The target is bS6, a protein of the small ribosomal subunit, here from Lentisphaerota. Its site is a face of beta strands with both nonpolar and charged side chains, bordered by loops.

Target sequence: MKKYESIFILDERQVDDQGKAFAEEISELIKRIGGSLEETVPMGRKQFARKIEKKKSGIYYDFVFSVDEAKVKEVKDKYRLDKRVLRMQTFDYDERVKKIPANTKKLVSGEPYEQN

Starting minibinder, 85 residues: SLEEEMRELVREVARALKETGDADEVMRRLSGRFRSIFSVMDEDDYMYLLALAARMVPSELLSTVVSILRKEYERILEEEEEANQ

A model of the two together, with the target as the first chain:
């Protein structure tokens, strides 16, 4: 068992409901190959800094999961040619990365910048 | 390493945002830092930076941090495109 993190960028024209069904498919795949999905971070629709396949935006997800090292390739291969996926990258999870403490008072005195 | 620099950038952005409460001030304060890191990143590096933000930043700040990172990366890519013309 090793822990991984995958960023997926989805084509908004190929998915409905901000990609919820896609995220459920990821969860089912991870369970089917004997792994554990530990965190799903829906990041929403973001504009790209550079176009991807002539598109200006997409829907971002970050998945944190554990699987046998021999099985991580199945996750990568499953989505390599999937038309819903504009880009994906899988990284080894760095256990040294820690969350920043959440005890911040409400610091943004004005509205934060809008996404998109 | 670039990974270490990216982790530190996320911390610096979150800290500055906590201190100032002002995304514009954060972007102005860290302008040189963004330039030094973003000018050597490719798109896969940028995807990893977003993964770091998602993991490190408290949920209430994440949207603002991601917006800052995108806007600064876009700005630097545009400057590089203009310089190459």
């Amino acid at each position: 068992m090793k822990k991984y993190e995958s960023i997926f960028i989805l084509d908004e024209r190929q998915v409905d409901d901000q990609g919820k069904a896609f995220a459920e498919e990821i969860s089912e795949l991870i369970k089917r190959i004997g792994g554990s999905l530990e965190e799903t971070v829906p990041m929403g629709r973001k504009q790209f800094a550079r176009k991807i396949e002539k598109k200006k935006s997409g829907i971002y997800y970050d998945f944190v999961f554990s699987v046998d090292e021999a099985k991580v390739k199945e996750v990568k291969d499953k989505y390599r040619l999937d038309k819903r996926v504009l880009r994906m990258q899988t990284f080894d999870y760095d256990e040294r990365v820690k969350k920043i403490p959440a005890n911040t008072k409400k610091l943004v005195s004005g509205e934060p910048y809008e996404q998109n | 390493s670039l990974e270490e620099e990216m982790r530190e950038l996320v911390r610096e952005v979150a800290r500055a945002l906590k201190e100032t409460g002002d995304a514009d001030e954060v972007m102005r304060r860290l302008s040189g830092r963004f330039r030094s890191i973003f000018s050597v990143m490719d798109e896969d590096d940028y995807m990893y930076l977003l993964a770091l933000a998602a993991r490190m930043v408290p949920s209430e700040l994440l949207s603002t941090v991601v917006s800052i990172l995108r806007k600064e990366y876009e700005r630097i890519l545009e400057e590089e495109e203009e310089a190459n013309q």

Every structure and binding outcome here comes from computation, and none has been measured. Each step makes an edit to the template, meaning the best binder so far, and is judged against it.

What is the predicted effect on binding of changing methionine 47 to lysine? A large reduction. On the binder's third helix, Met47 nestles against the target's Ile7, Ile9, Arg87, Met88 and Gln89. The lysine variant cannot be placed reliably, probably because it brings a positive charge into a partly nonpolar patch beside an arginine.

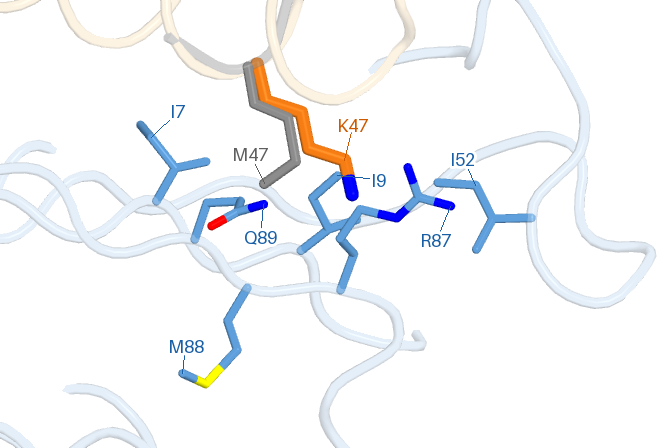
Methionine 47 (gray) to lysine (orange), overlaid on the template's pose, with target Ile7, Ile9, Arg87, Met88 and Gln89 in blue. These views use one predicted model apiece and draw its polar contacts as dashes; the text counts only contacts that most of the models share.

True or false: changing aspartate 44 to serine gives a binder predicted to outperform the template? False, it is expected to underperform. Asp44, also on helix 3, forms a salt bridge with target Arg87 and a hydrogen bond to target Gln89. Serine yields no dependable model of the complex, so it is unclear whether those particular bonds explain the drop.

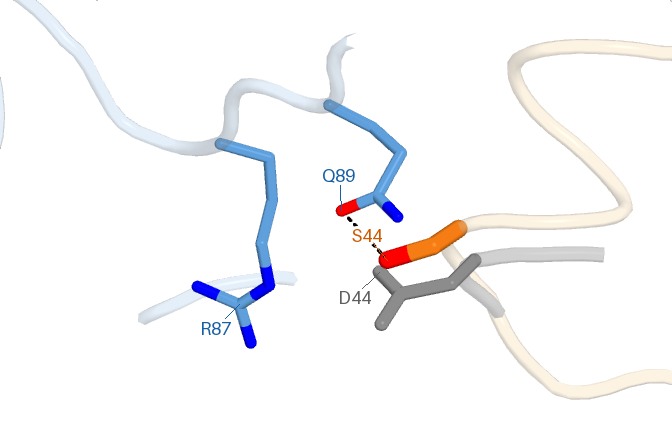
Aspartate 44 to serine, beside target Arg87 and Gln89.

Does changing arginine 55 to asparagine make a better binder? No, the prediction is a poorer one. From helix 3, Arg55 pairs with the target's Glu5 and lies against its Tyr93 and Val97. The variant's position is uncertain, but a short, neutral asparagine presumably lacks the reach and charge to do the same.

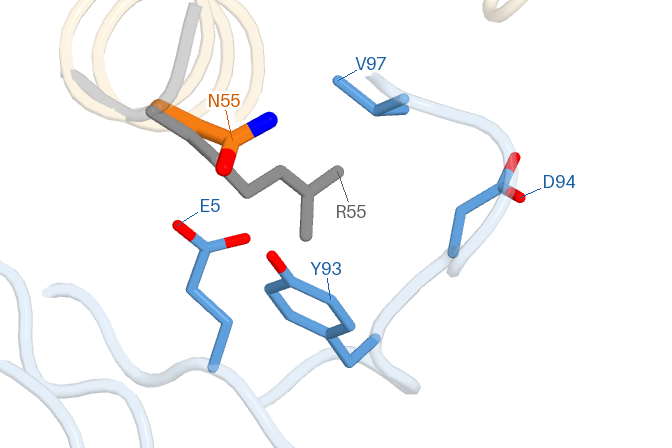
Arginine 55 to asparagine, overlaid on the template's pose, near target Glu5, Tyr93 and Val97.

Suppose you need a binder at least as good as the template: does aspartate 44 to asparagine clear that bar? No, its predicted binding falls short. Asparagine keeps roughly the shape that aspartate presents to target Arg87 and Gln89, yet no trustworthy complex emerges. Similar size and the capacity to hydrogen bond are apparently not enough.

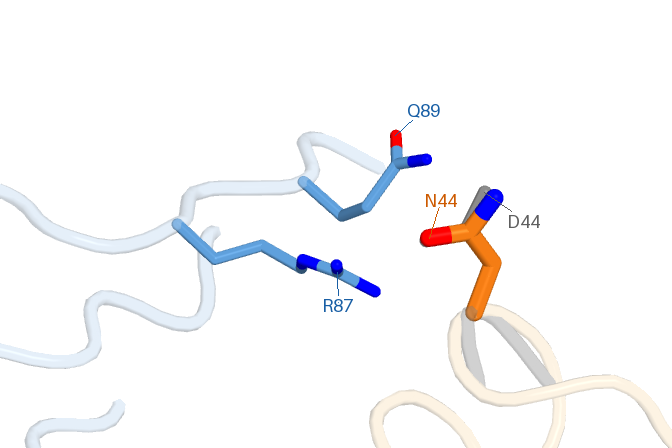
Aspartate 44 to asparagine, overlaid on the template's pose, beside target Arg87 and Gln89.

Does changing lysine 18 to glutamine weaken or strengthen the association? It strengthens it in the model. This helix 1 position keeps its hydrogen bond to the backbone of target Pro101, while its packing shifts from target Thr104 to Asn103. A neutral amide may suit this lysine-rich stretch of the target better than another positive charge. The Gln18 variant becomes the template.

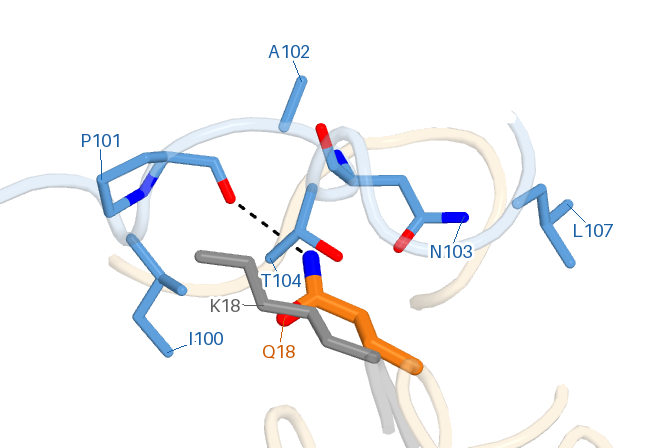
Lysine 18 to glutamine, with target Pro101, Asn103 and Thr104.

What happens to binding when methionine 56 becomes leucine? It is predicted to fall sharply. Met56, on helix 3, rests against target Val97 and Ile100, and its backbone hydrogen bonds to that of Ile100. Leucine is also nonpolar but gives no convincing bound arrangement, suggesting that methionine's flexible, unbranched shape matters.

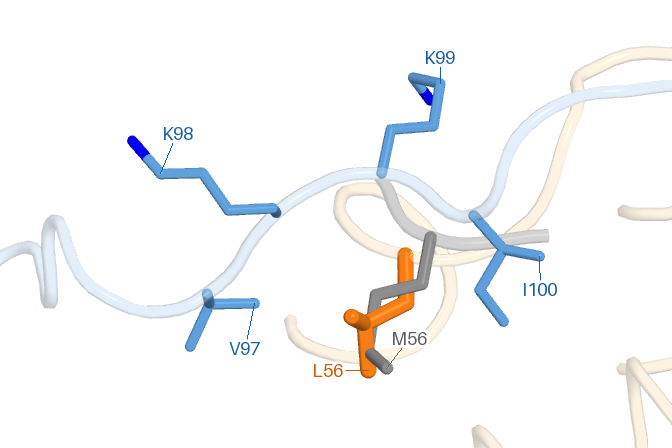
Methionine 56 to leucine, near target Val97 and Ile100.

Is it true that arginine 55 to tryptophan would beat the template? No, it is predicted to do far worse. In this template, Arg55 supplements its salt bridge to target Glu5 with hydrogen bonds to the target's Tyr93 and Asp94 backbone. The variant has no reliable placement, and a rigid, uncharged ring seems unable to reproduce that network.

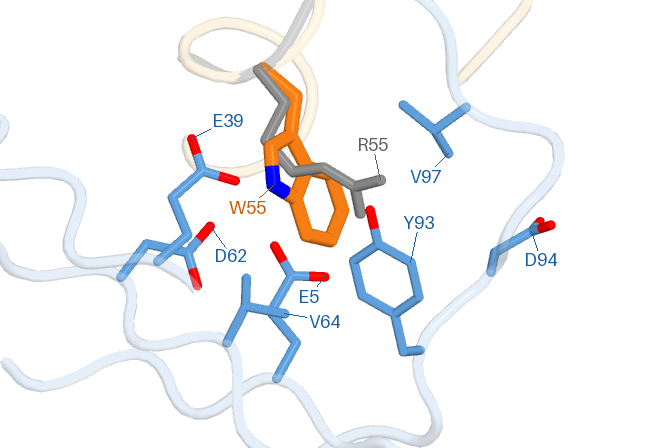
Arginine 55 to tryptophan, overlaid on the template's pose, among target Glu5, Tyr93, Asp94 and Val97.

Would you get a better binder by changing proline 58 to tyrosine? No, a much poorer one, by prediction. Pro58 sits in a binder loop and only grazes target Ile100, Pro101 and Ala102. Those contacts hardly explain why the variant cannot be docked with confidence; perhaps proline's rigidity shapes the turn between helices 3 and 4.

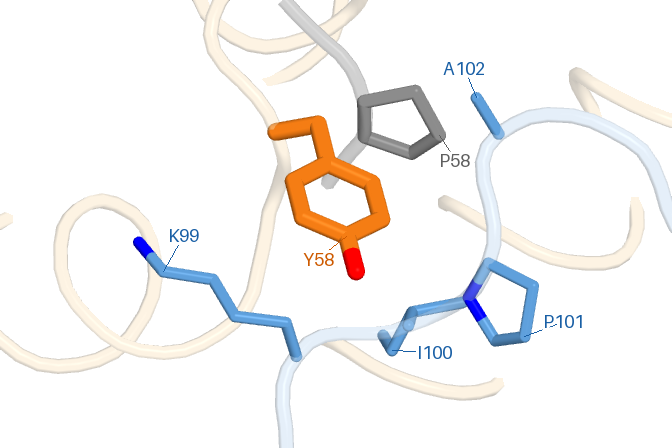
Proline 58 to tyrosine, beside target Ile100, Pro101 and Ala102.

Does arginine 55 to alanine at least match the template? No, its computed binding falls far short. A methyl group cannot supply arginine's salt bridge to target Glu5 or its hydrogen bond to target Tyr93, and the complex becomes uncertain. Since alanine is unlikely to crowd anything, the missing interactions are the likelier cause.

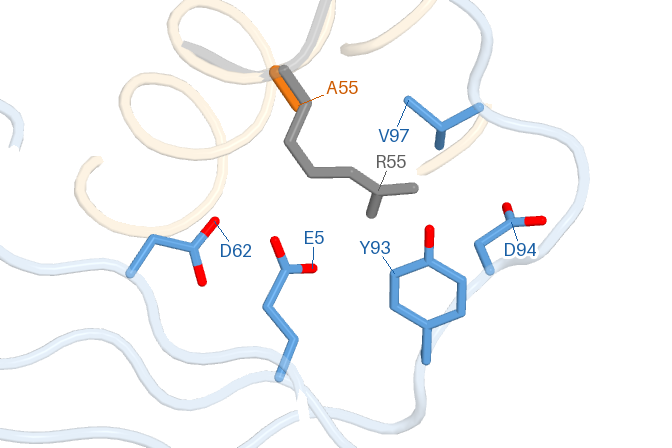
Arginine 55 to alanine, overlaid on the template's pose, with target Glu5, Tyr93 and Asp94.

Is the association stronger or weaker after changing arginine 55 to phenylalanine? Much weaker, the prediction says, with no well-defined binding position. A phenyl ring could in principle lie against target Tyr93 and Val97, as arginine does, but it offers target Glu5 neither a positive charge nor a hydrogen bond.

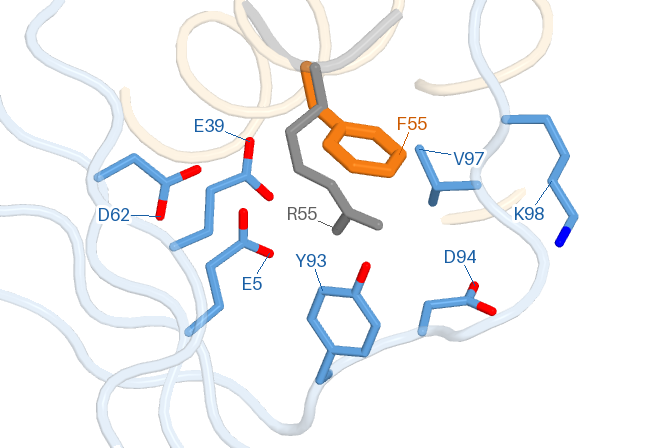
Arginine 55 to phenylalanine, overlaid on the template's pose, near target Glu5, Tyr93 and Val97.

How does binding respond to changing alanine 51 to histidine? With a large predicted loss. Ala51 points from helix 3 toward target Ile7, on the strand face. No dependable complex is found with histidine, plausibly because its ring needs more room than exists between helix and sheet.

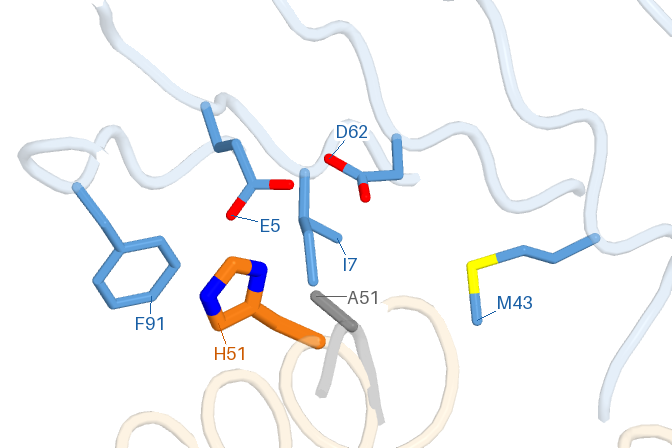
Alanine 51 to histidine, among target Glu5, Ile7, Asp62 and Phe91.

True or false: glutamate 60 to aspartate would outperform the template? False, the two are predicted to be about level. Glu60, on helix 4, just brushes target Ala102, and the shorter aspartate makes no consistent contact. Little seems to be at stake at this edge, and the template keeps Glu60.

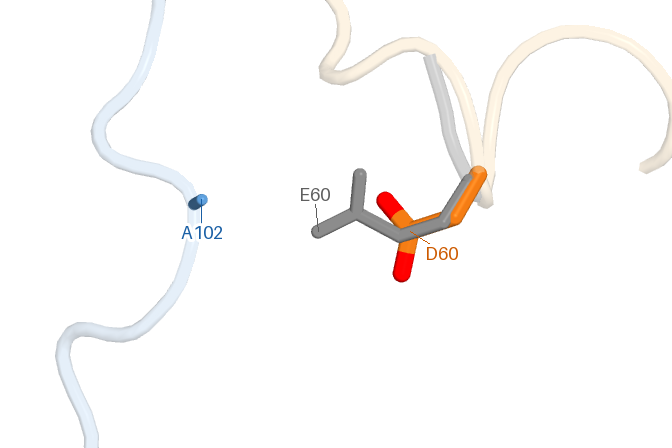
Glutamate 60 to aspartate, near target Ala102.

Is the binder better after changing glutamine 18 to arginine? No, it is modelled as poorer. Arginine hydrogen bonds to the backbones of target Pro101 and Ala102 but gives up glutamine's packing against target Asn103. Both lysine and arginine trail glutamine, which suggests that neutrality or that packing counts for more than an added hydrogen bond.

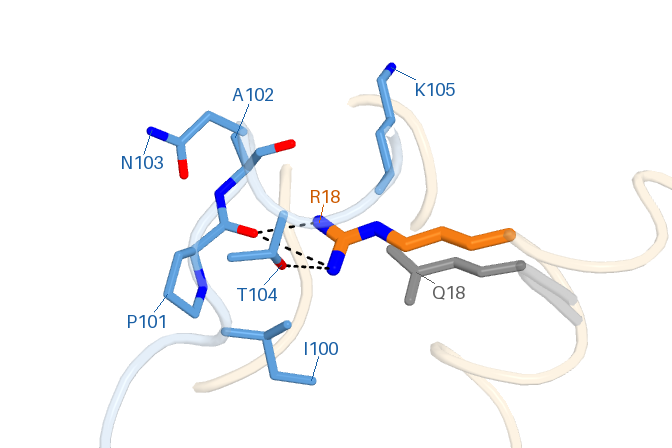
Glutamine 18 to arginine, with target Pro101, Ala102 and Asn103.

If the template sets the bar, does aspartate 44 to lysine clear it? Yes, and predicted binding surpasses it by a wide margin. The salt bridge to target Arg87 and the hydrogen bond to target Gln89 disappear, and lysine lies along the target's Gln89 and Phe91. Elsewhere, binder Leu62 replaces binder Ala54 against target Met43.

The old salt bridge is evidently dispensable. Lysine's long carbon chain may provide packing that serine and asparagine cannot, which would explain why they fare worse than aspartate while it fares better. Lys44 joins Gln18 in the template.

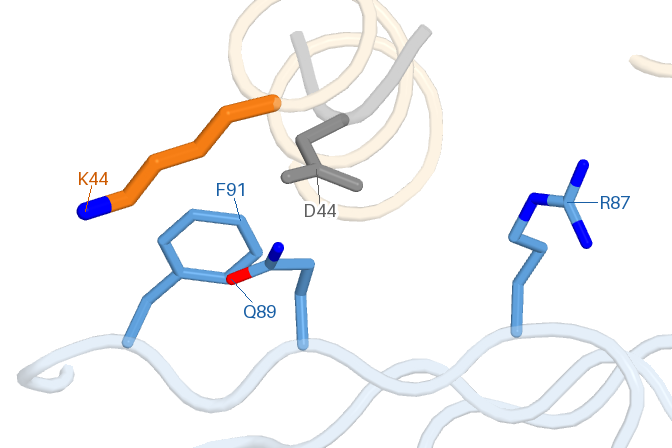
Aspartate 44 to lysine, beside target Arg87, Gln89 and Phe91.

Does arginine 55 to tyrosine tighten or loosen the association? It is expected to loosen it greatly. Arg55 now hydrogen bonds to the backbone of target Val97 as well as engaging the target's Glu5, Tyr93 and Asp94. The variant cannot be positioned reliably, and a hydroxyl on a ring appears a poor substitute for arginine's charged tip.

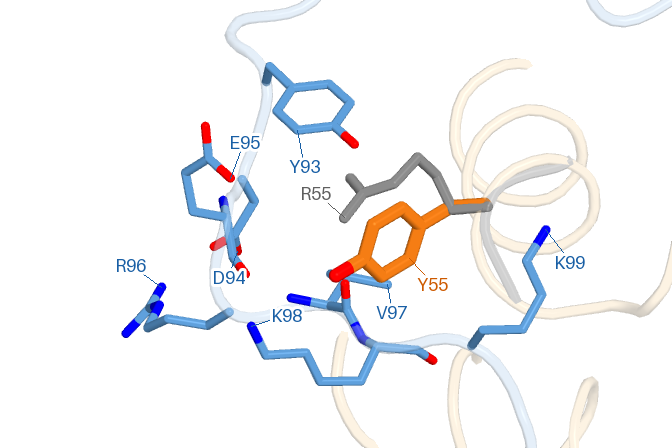
Arginine 55 to tyrosine, overlaid on the template's pose, near target Tyr93, Asp94 and Val97.

What comes of changing alanine 51 to asparagine? A steep reduction in predicted binding. Where alanine simply touches target Glu5 and Ile7, asparagine hydrogen bonds to the target's Glu5 and Asp62 and meets its Ile7 and Phe91. Meanwhile, binder Arg70 loses its packing against target Gln47. The new bonds may not repay the cost of squeezing a larger, polar group beneath the helix.

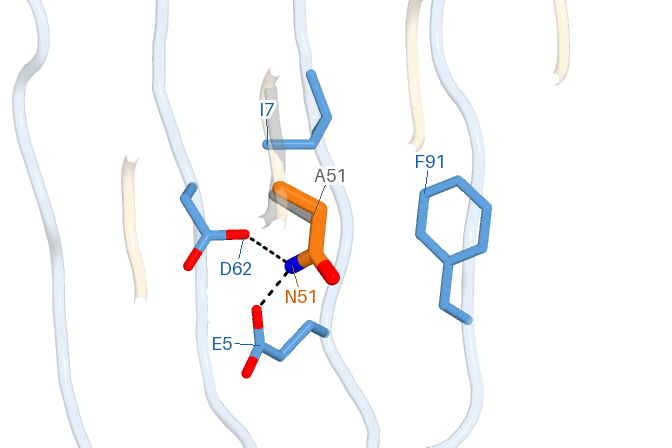
Alanine 51 to asparagine, among target Glu5, Ile7, Asp62 and Phe91.

Is it true that arginine 70 to tryptophan would outdo the template? No, it is predicted to bind less well. On helix 4, Arg70 lies against target Lys46, Gln47 and Phe48 and hydrogen bonds to the Gln47 backbone. Tryptophan retains only the packing with Gln47 and Phe48. Binder Leu50 and Leu62 also lose contact with target Ile7 and Met43, respectively, so the disturbance seems to spread.

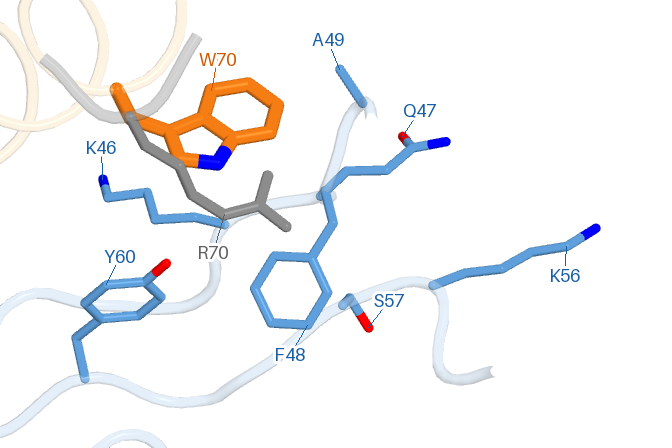
Arginine 70 to tryptophan, with target Lys46, Gln47 and Phe48.

Does valine 66 to tryptophan give a better binder? No, the computed result is far poorer. Val66, on helix 4, fits against target Met43 and Lys46. With tryptophan no credible bound arrangement appears, probably because the bulky ring holds the helix away from the target.

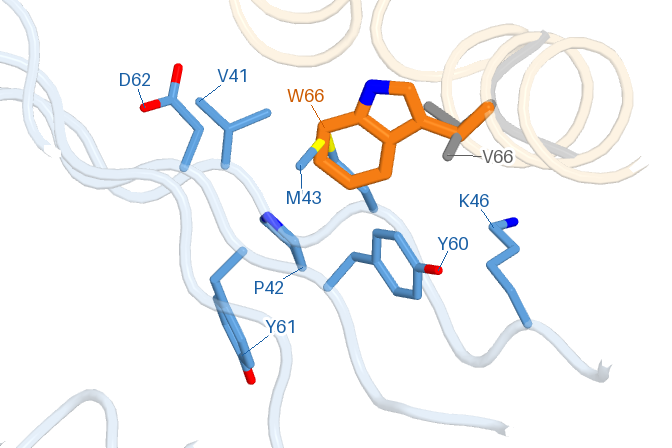
Valine 66 to tryptophan, overlaid on the template's pose, near target Met43, Lys46 and Tyr60.

The best design overall carries lysine 18 to glutamine and aspartate 44 to lysine. It is predicted to bind far better than the starting design, and its interface is modelled with confidence.

Final sequence: SLEEEMRELVREVARALQETGDADEVMRRLSGRFRSIFSVMDEKDYMYLLALAARMVPSELLSTVVSILRKEYERILEEEEEANQ

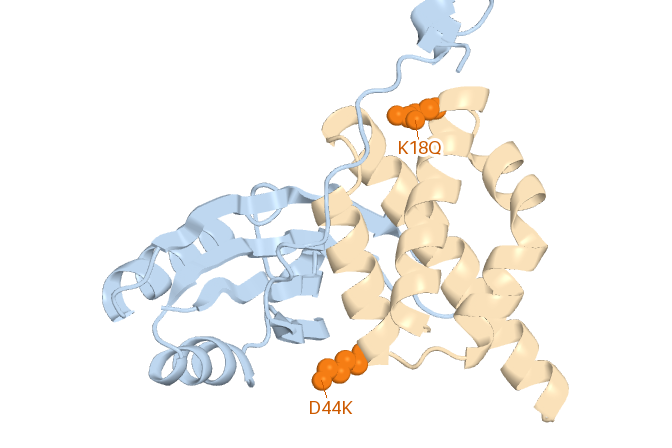
The final complex, with the target pale blue, the binder pale orange and the binder's Gln18 and Lys44 side chains as orange spheres.

The predictions favor a binder that lays helix 3 closely across the target's strands. On that helix they favor nonpolar methionine at 47 against target Ile7 and Ile9, a tiny alanine at 51, and flexible methionine at 56 against target Val97 and Ile100. Position 55 does best with arginine, which reaches both target Glu5 and the neighboring loop. At 44, a long lysine lying on target Gln89 and Phe91 beats every shorter side chain tried.

Around this core, the models prefer the binder to have neutral glutamine at 18, proline at 58, compact valine at 66 and arginine at 70. They argue against lysine at 47, larger residues at 51, short or aromatic replacements at 55, leucine at 56, positive charge at 18, and bulky rings at 58, 66 or 70. Across this site, they appear to reward a good fit more than extra hydrogen bonds.